The binder, a nanobody, covered a helical surface of small ribosomal subunit protein bS6 from Desulfuromonas, where acidic and basic side chains surround a patch of small and nonpolar residues. All structures and outcomes here were computed rather than measured, with changes in binding judged from each variant's predicted interface.

Target sequence: MRTYETIYIVHPEIVGDGYQAIVEKFKGILEGLKANVLKVDEWGTRKLAYPVKKQGRGTYVLMAYEAAADVIAELERRMRINENVIKFQTVLLENGYQETVPAAGETEGAEDVEEEVEDNE

Starting nanobody, numbered sequentially rather than by an antibody scheme: EVQLVESGGGLVQPGGSLRLSCTASGMTSRFLFMGWYRQAPGNQRELAATISYSDKAFYADSVKGRFTISRDKNTVYLQMNSLKPEDTAVYYCHLDLLPPGSDEYDYWGQGTQVTVSS

Folding the sequences together gives this model.
């Protein structure tokens, strides 16, 4: 059992109950595979640094969870085949889960993050 | 083997009500969603209503306030009130399941016709 963080991006046209059902789906996949879901954090619709599947915007969701490594493979398989998920990325949290500081409700570090996702370096 | 048994369709006047039921059996893993999709002639199959493993209900905008989905164990019910001619479709019970090591996680009933006309 290790701690992971998965960020996925939902197509911006998916709203309301459609969006909420997607969030429920991936949380349910983790729970059904015996993962311990620590946080589901909905970041809302945001501008993308570059278009993904012809979209300049997307709705970000973050899940932090504890799971066996084989759970990640199945989660990502289900995300890969979901037409409404335009991108996802999972990282291992080597030091475990740590709550964000400061507390919610203040937008500190509203920084312009133009990072490209790279495997190394 | 997963089996879905549907009942409750039929012909009804506008403004009337119907109640659909679907019982799932033979599930080998936890369900994620149980509910109904519908398909009118010439259209794609679309969500009508579904209920999650945690008993949260989700509805298409076109049926909100008129349809109510509920669950008792492996049976899901759809109460359809204030029916309109636009609700005429074949309603398919749908089960989203997470079977270990399998590509098959979506299961569909054979469908039941709902017809709303005077």
């Amino acid at each position: 059992m290790r701690t992971y963080e998965t960020i996925y991006i939902v197509h911006p046209e998916i709203v309301g109950d459609g969006y909420q059902a997607i969030v429920e789906k991936f949380k349910g996949i983790l729970e059904g595979l015996k993962a311990n879901v620590l946080k589901v954090d909905e970041w809302g619709t945001r501008k993308l640094a570059y278009p993904v599947k012809k979209q300049g915007r997307g709705t970000y969701v973050l899940m932090a969870y504890e799971a066996a490594a084989d759970v990640i493979a199945e989660l990502e398989r289900r995300m890969r085949i979901n037409e409404n998920v335009i991108k996802f990325q999972t990282v291992l949290l080597e030091n475990g889960y740590q709550e964000t500081v400061p507390a919610a409700g203040e937008t500190e570090g509203a920084e312009d993050v133009e990072e490209e996702v790279e495997d190394n370096e | 083997e997963v089996q879905l048994v549907e009942s409750g369709g039929g012909l009804v006047q506008p403004g009337g009500s119907l109640r659909l039921s679907c019982t799932a059996s033979g599930m080998t893993s936890r369900f994620l969603f149980m509910g109904w999709y519908r398909q009118a002639p010439g259209n794609q199959r679309e969500l009508a209503a579904t209920i999650s493993y945690s008993d949260k209900a989700f509805y298409a905008d076109s049926v909100k306030g008129r349809f109510t989905i509920s669950r008792d164990k492996n049976t899901v019910y759809l109460q359809m009130n204030s029916l309109k001619p636009e609700d005429t479709a074949v309603y398919y019970c749908h089960l989203d399941l997470l079977p270990p090591g399998s590509d098959e996680y979506d299961y569909w009933g054979q469908g039941t016709q709902v017809t709303v006309s005077s």

In the starting model, the nanobody's CDR2 gathered around target E24, while L32 and F33 of CDR1 lay along the same helix. From CDR3, L98 rested against target I29 and G32, and D96 paired with target K25 and R78. Each variant was made from the best design so far, and its replacements were carried forward only if the prediction improved. Below, replacements are always in the binder, and their contact partners are in the target.

The R30N/S52T variant was built from the starting design and was predicted to be a much weaker binder. R30 in CDR1 had only grazed target E31, whereas S52 in CDR2 had nestled against E24 and hydrogen-bonded to it. The variant could not be placed reliably on the target. Threonine keeps a hydroxyl but adds a methyl group that may have crowded the site, although R30N could also have contributed.

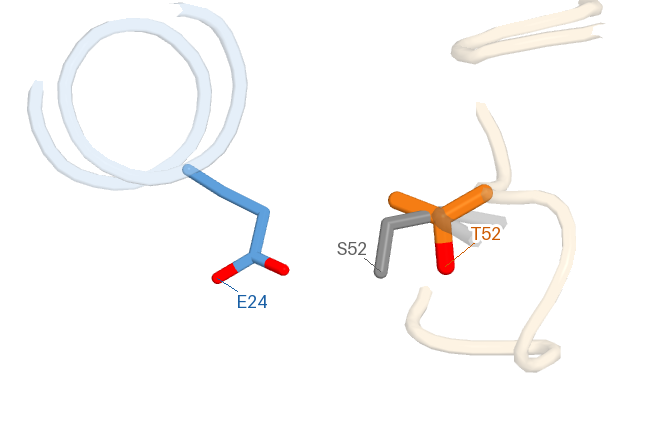
S52T beside target E24, with the old side chain in gray, the new one in orange and target residues in blue. In every panel, a dashed line is a polar contact in that particular model; the text counts only contacts that most of the models share.

With S29G and R30K, both in CDR1, engagement with the target likely intensified. Position 29 had no lasting contact as serine or glycine. K30 settled against target G32, where arginine had merely brushed E31. The slimmer lysine may have fitted the helix better, or glycine may have eased the loop's shape. Both replacements were kept in the new best design so far.

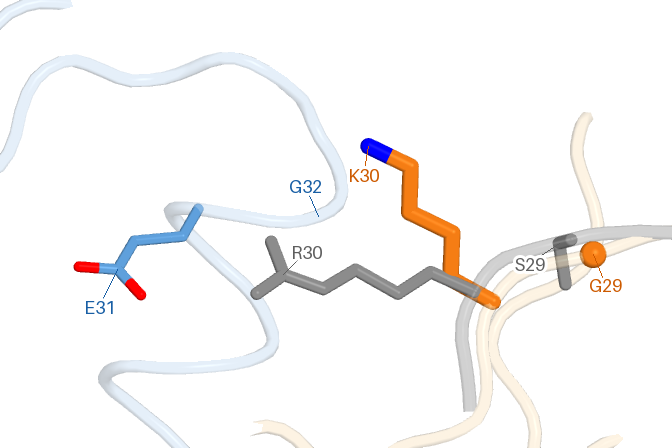
R30K and S29G near target E31 and G32.

F33W with Y105I yielded a binder predicted to grip far less firmly than the best design so far. F33 had lain against target A21, E24 and K25, and Y105 in CDR3 against R77, R78 and I81. No dependable binding arrangement emerged. Tryptophan may have been too large for the first site, and isoleucine lacks the flat ring that suits arginine neighbours.

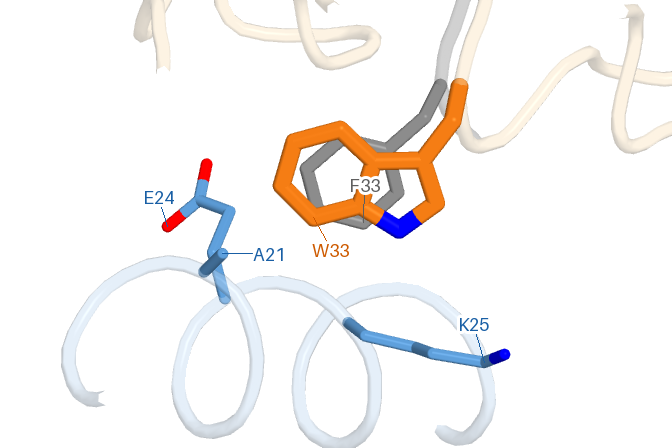
F33W with target A21, E24 and K25.

As for S52F and S102T, the binder ended up binding much worse in the model. S102 in CDR3 had made only glancing contact with target R77, while S52 had supplied a hydrogen bond to E24. The variant's position on the target was uncertain. Phenylalanine, bulky and unable to donate that bond, seemed the likelier cause.

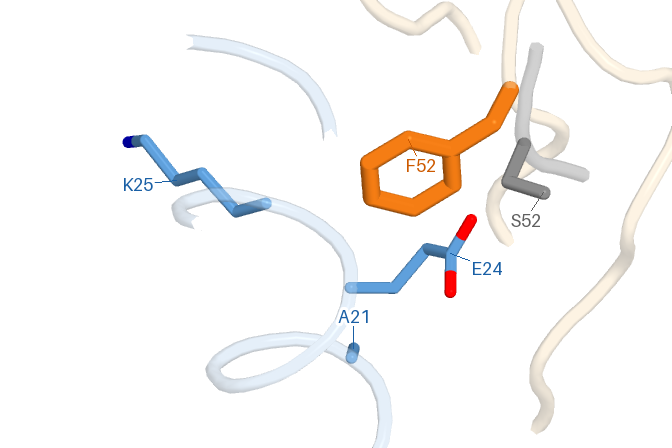
S52F with target A21, E24 and K25.

The L32Y/A57K variant came out as a far weaker binder in the prediction. L32 had fitted against target G28 and I29, and A57 in CDR2 had just reached D17. Lysine might have been expected to suit that aspartate, but no credible complex was found. Glycine lets a partner approach the helix closely, so a long tyrosine at 32 may have held the surfaces apart.

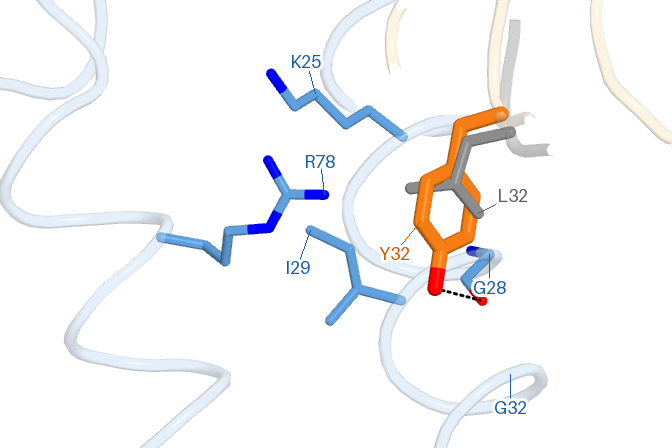
L32Y among target K25, G28, I29, G32 and R78.

After Y53N and D103V, engagement likely faded sharply. Y53 in CDR2 had covered target E24 and G28, hydrogen-bonding to E31 and the G28 backbone, and D103 in CDR3 had formed a salt bridge with R77. Neither new residue kept a stable contact. Binder S52 and K56 also lost their hydrogen bond and salt bridge to E24, suggesting that the tyrosine had helped seat its loop.

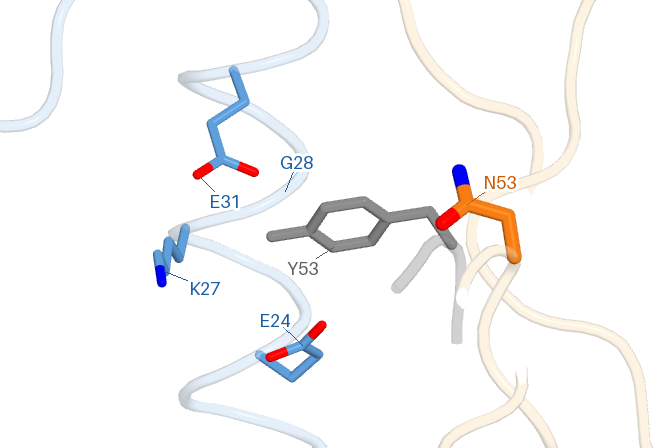
Y53N with target E24, K27, G28 and E31.

Y53A with S54Y yielded a binder with a much looser predicted grip. These replacements removed the ring over target G28 and the small serine that had hydrogen-bonded to E24, and the model could not settle on a placement. Moving tyrosine one position along CDR2 apparently did not restore what it had provided at 53.

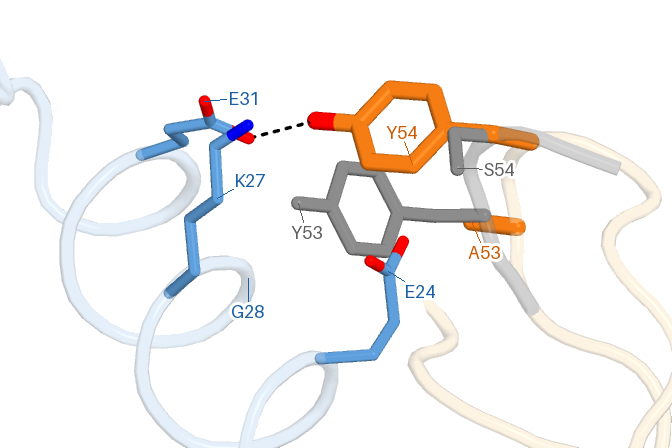
Y53A and S54Y with target E24, K27, G28 and E31.

As for Y53D and D96N, the binder was computed to bind far worse. Aspartate replaced the ring with a negative charge near target E24 and E31, while asparagine removed the charge behind the salt bridges to K25 and R78. No trustworthy complex remained to inspect, but either change could have spoiled the match of charges.

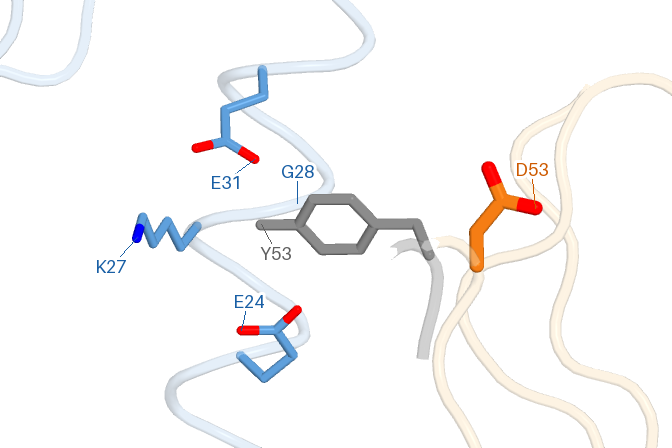
Y53D with target E24, K27, G28 and E31.

The F58D/Y105R variant was modelled as a much weaker binder. F58 in CDR2 had spread across target D17, Q20, A21 and E24, and Y105 had leaned on R77, R78 and I81. The binding geometry became unreliable. Each replacement exchanged an aromatic ring for a charge matching those nearby, so repulsion and lost packing were both plausible.

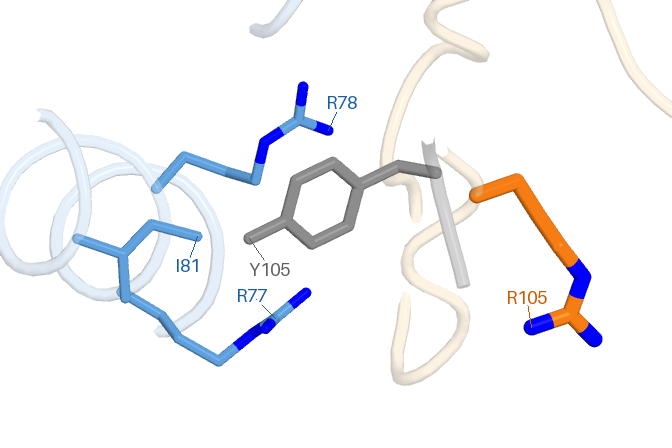
Y105R with target R77, R78 and I81, the variant laid onto the earlier design's pose.

With L32Q and L98M, engagement likely fell steeply. Q32 hydrogen-bonded to the backbone of target K25 but gave up leucine's contact with G28 and I29. M98 still met I29 and G32 but no longer reached L33, and binder D103 lost its salt bridge to R77. The new polar bond apparently did not make up for the nonpolar fit of the leucines.

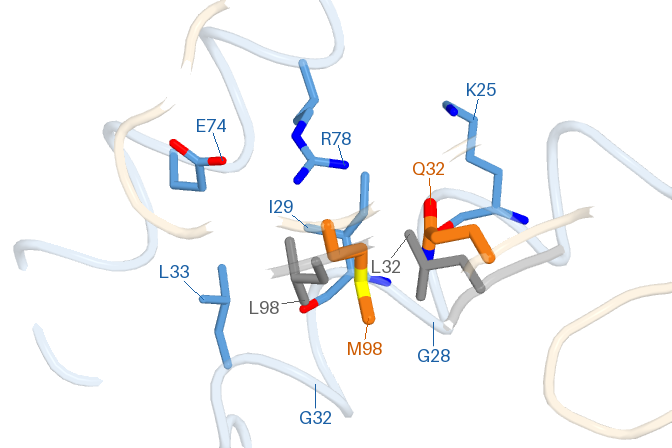
L98M and L32Q with target K25, G28, I29, G32, L33, E74 and R78.

Y53W with P99L yielded a binder predicted to grip more firmly. W53 gave up tyrosine's hydrogen bonds to target G28 and E31 but bonded to E24 and its backbone, and its broader ring lay across E24, K27, G28 and E31. In CDR3, L99 lightly touched target E74, where proline had made no lasting contact. Binder P100 now rested on E74, the G101 backbone hydrogen-bonded to it, and K30 bonded to the target G32 backbone, although the D103 salt bridge to R77 was lost. Wider coverage of the helix and a resettled CDR3 may both have helped. This became the best design so far.

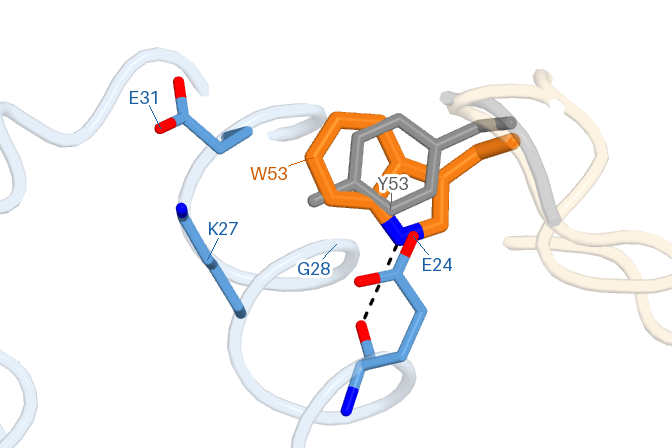
Y53W with target E24, K27, G28 and E31.

As for S52N and F58K, the binder ended up with far worse predicted binding. Asparagine could in principle have kept serine's hydrogen bond to target E24, and lysine could have paired with D17 or E24, yet no convincing placement was found. Serine's small size and phenylalanine's flat face may have mattered more than those polar opportunities.

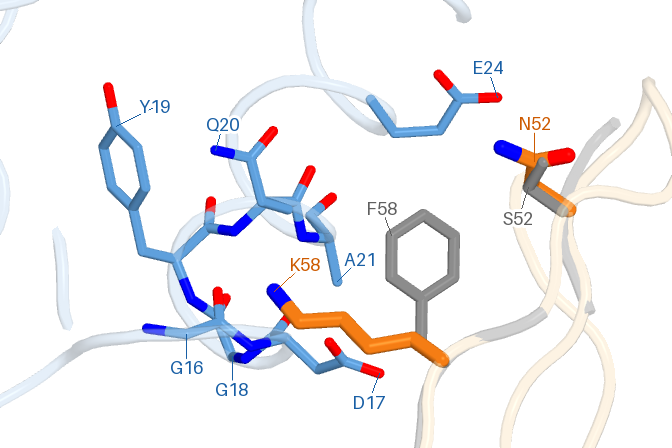
F58K and S52N with target G16, D17, G18, Y19, Q20, A21 and E24, the variant laid onto the earlier design's pose.

The L32R/Y105Q variant was expected to be a much weaker binder. L32 had sat against target G28 and I29, and Y105 against R78 and I81. The model left the variant's placement in doubt. Arginine, like tyrosine and glutamine before it, was longer and more polar than leucine, which probably suited that nonpolar patch poorly. Glutamine also lacked the ring at 105.

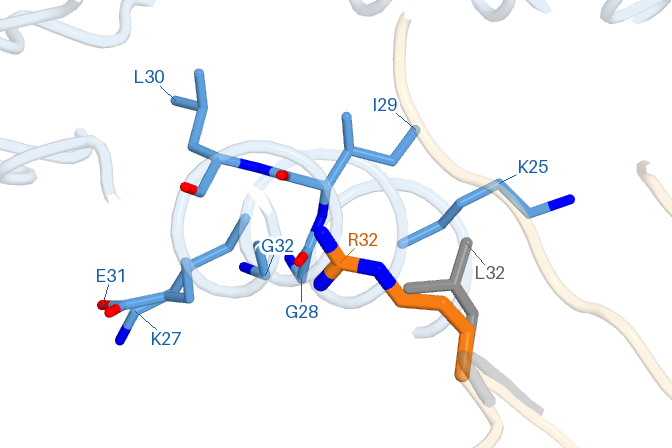
L32R with target K25, K27, G28, I29, L30, E31 and G32, the variant laid onto the earlier design's pose.

With F33W and L97D, engagement likely dropped a long way. F33 had rested against target A21, E24 and K25, and L97 in CDR3 had hydrogen-bonded to R78 through its backbone, a bond that needs no acidic side chain. No reliable complex was obtained. The recurrence with F33W pointed toward a size limit at 33, though that replacement was never tested alone.

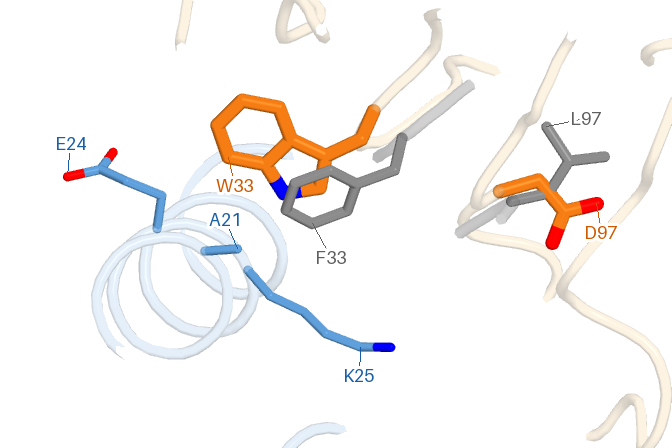
F33W and L97D with target A21, E24 and K25.

S52G with G101R yielded a binder predicted to grip less firmly. R101 kept glycine's backbone hydrogen bond to target E74 without adding a salt bridge. G52 lost serine's hydrogen bond and only skimmed E24. Binder S54 gained a backbone bond to E24, but K56 lost its salt bridge there. The setback was milder than in variants with larger residues at 52, consistent with a tight site that also benefits from a hydroxyl.

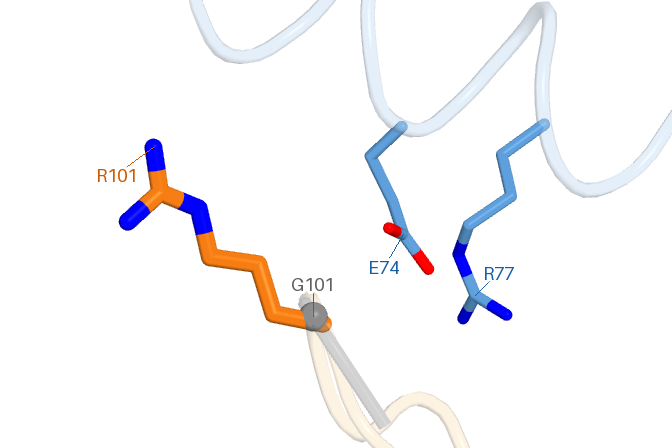
G101R with target E74 and R77.

As for S54K and Y59F, both in CDR2, the binder fared far worse in the prediction. F59 preserved the backbone hydrogen bond to target D17. K54 exchanged serine's hydrogen bond to E24 for a salt bridge with E31, while binder W53 lost its bonds to E24 and its contact with K27. The new charge pair may have come at the cost of displacing the tryptophan.

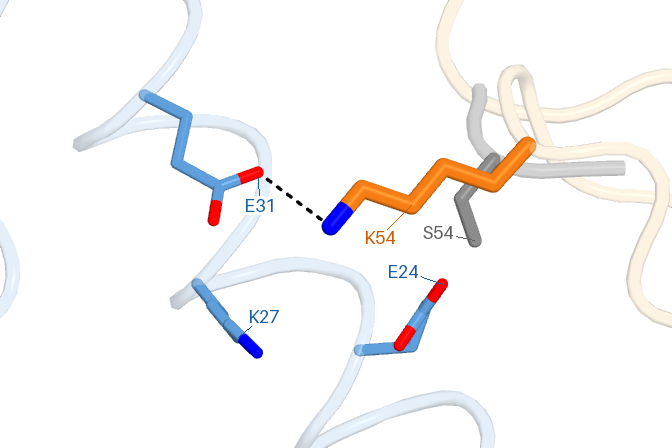
S54K with target E24, K27 and E31.

The S54G/D96E variant was computed to be a weaker binder. E96 maintained the salt bridges to target K25 and R78, and binder D103 regained its pairing with R77. However, G54 lost serine's hydrogen bond to E24, and W53 no longer bonded to or lay against that glutamate. Together with the S54K variant, this suggested that S54 helped hold its neighbour in place.

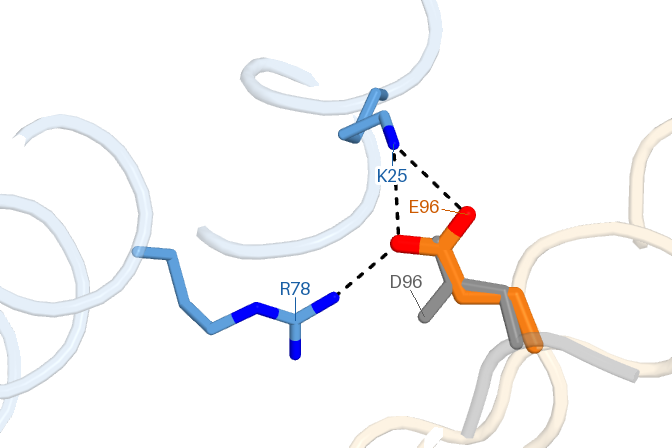
D96E with target K25 and R78.

With F58W and Y59S, engagement likely faded. W58 covered target D17, Q20, A21 and E24 as phenylalanine had, and added a hydrogen bond to the D17 backbone. S59, however, lost the backbone bond that Y59 had made to D17, and binder K30 lost its bond to the target G32 backbone. An aromatic residue at 59 may have supported the local backbone, since phenylalanine had preserved the D17 bond, but the two replacements could not be judged separately.

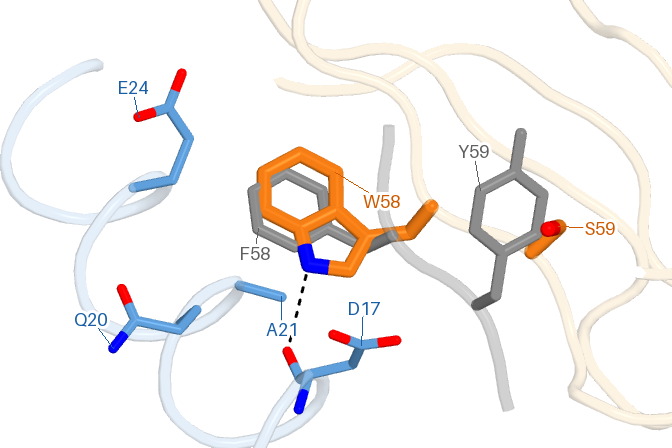
F58W and Y59S with target D17, Q20, A21 and E24.

The best design overall carried S29G, R30K, Y53W and P99L. It was predicted to bind far better than the start, with a confidently modelled interface, even though binder K30 sat near the like charge of target K34.

Final sequence: EVQLVESGGGLVQPGGSLRLSCTASGMTGKFLFMGWYRQAPGNQRELAATISWSDKAFYADSVKGRFTISRDKNTVYLQMNSLKPEDTAVYYCHLDLLLPGSDEYDYWGQGTQVTVSS

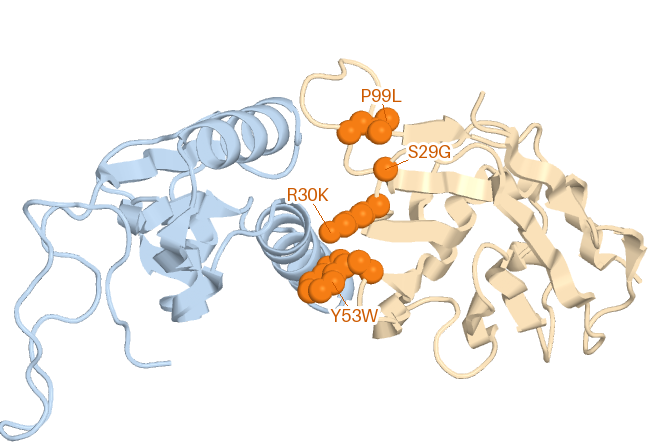
The whole final complex, with the target in pale blue, the binder in pale orange and side chains that differ from the start as orange spheres.

Because replacements came in pairs, the preferences at single positions remained inferences. The predictions favored a binder that surrounded target E24 with small hydroxyl side chains at 52 and 54, a lysine at 56 and a large aromatic at 53, best of all tryptophan. They favored phenylalanines at 33 and 58 along the same helix, and leucines at 32 and 98 over the patch formed by target G28, I29, G32 and L33. At the edges, the best design held target D17 through K64 and the Y59 backbone, G32 through K30, and E74 through P100 and the G101 backbone. Its acidic residue at 96 met target K25 and R78, and its tyrosine at 105 lay against R78 and I81.

The predictions disfavored extra bulk at 33, 52 and 54, glycine in place of the CDR2 serines, longer polar residues at 32, and removal of the rings at 53, 58 and 105. A new salt bridge or hydrogen bond did not by itself improve predicted binding when the close fit along the helix or the network around target E24 was disturbed.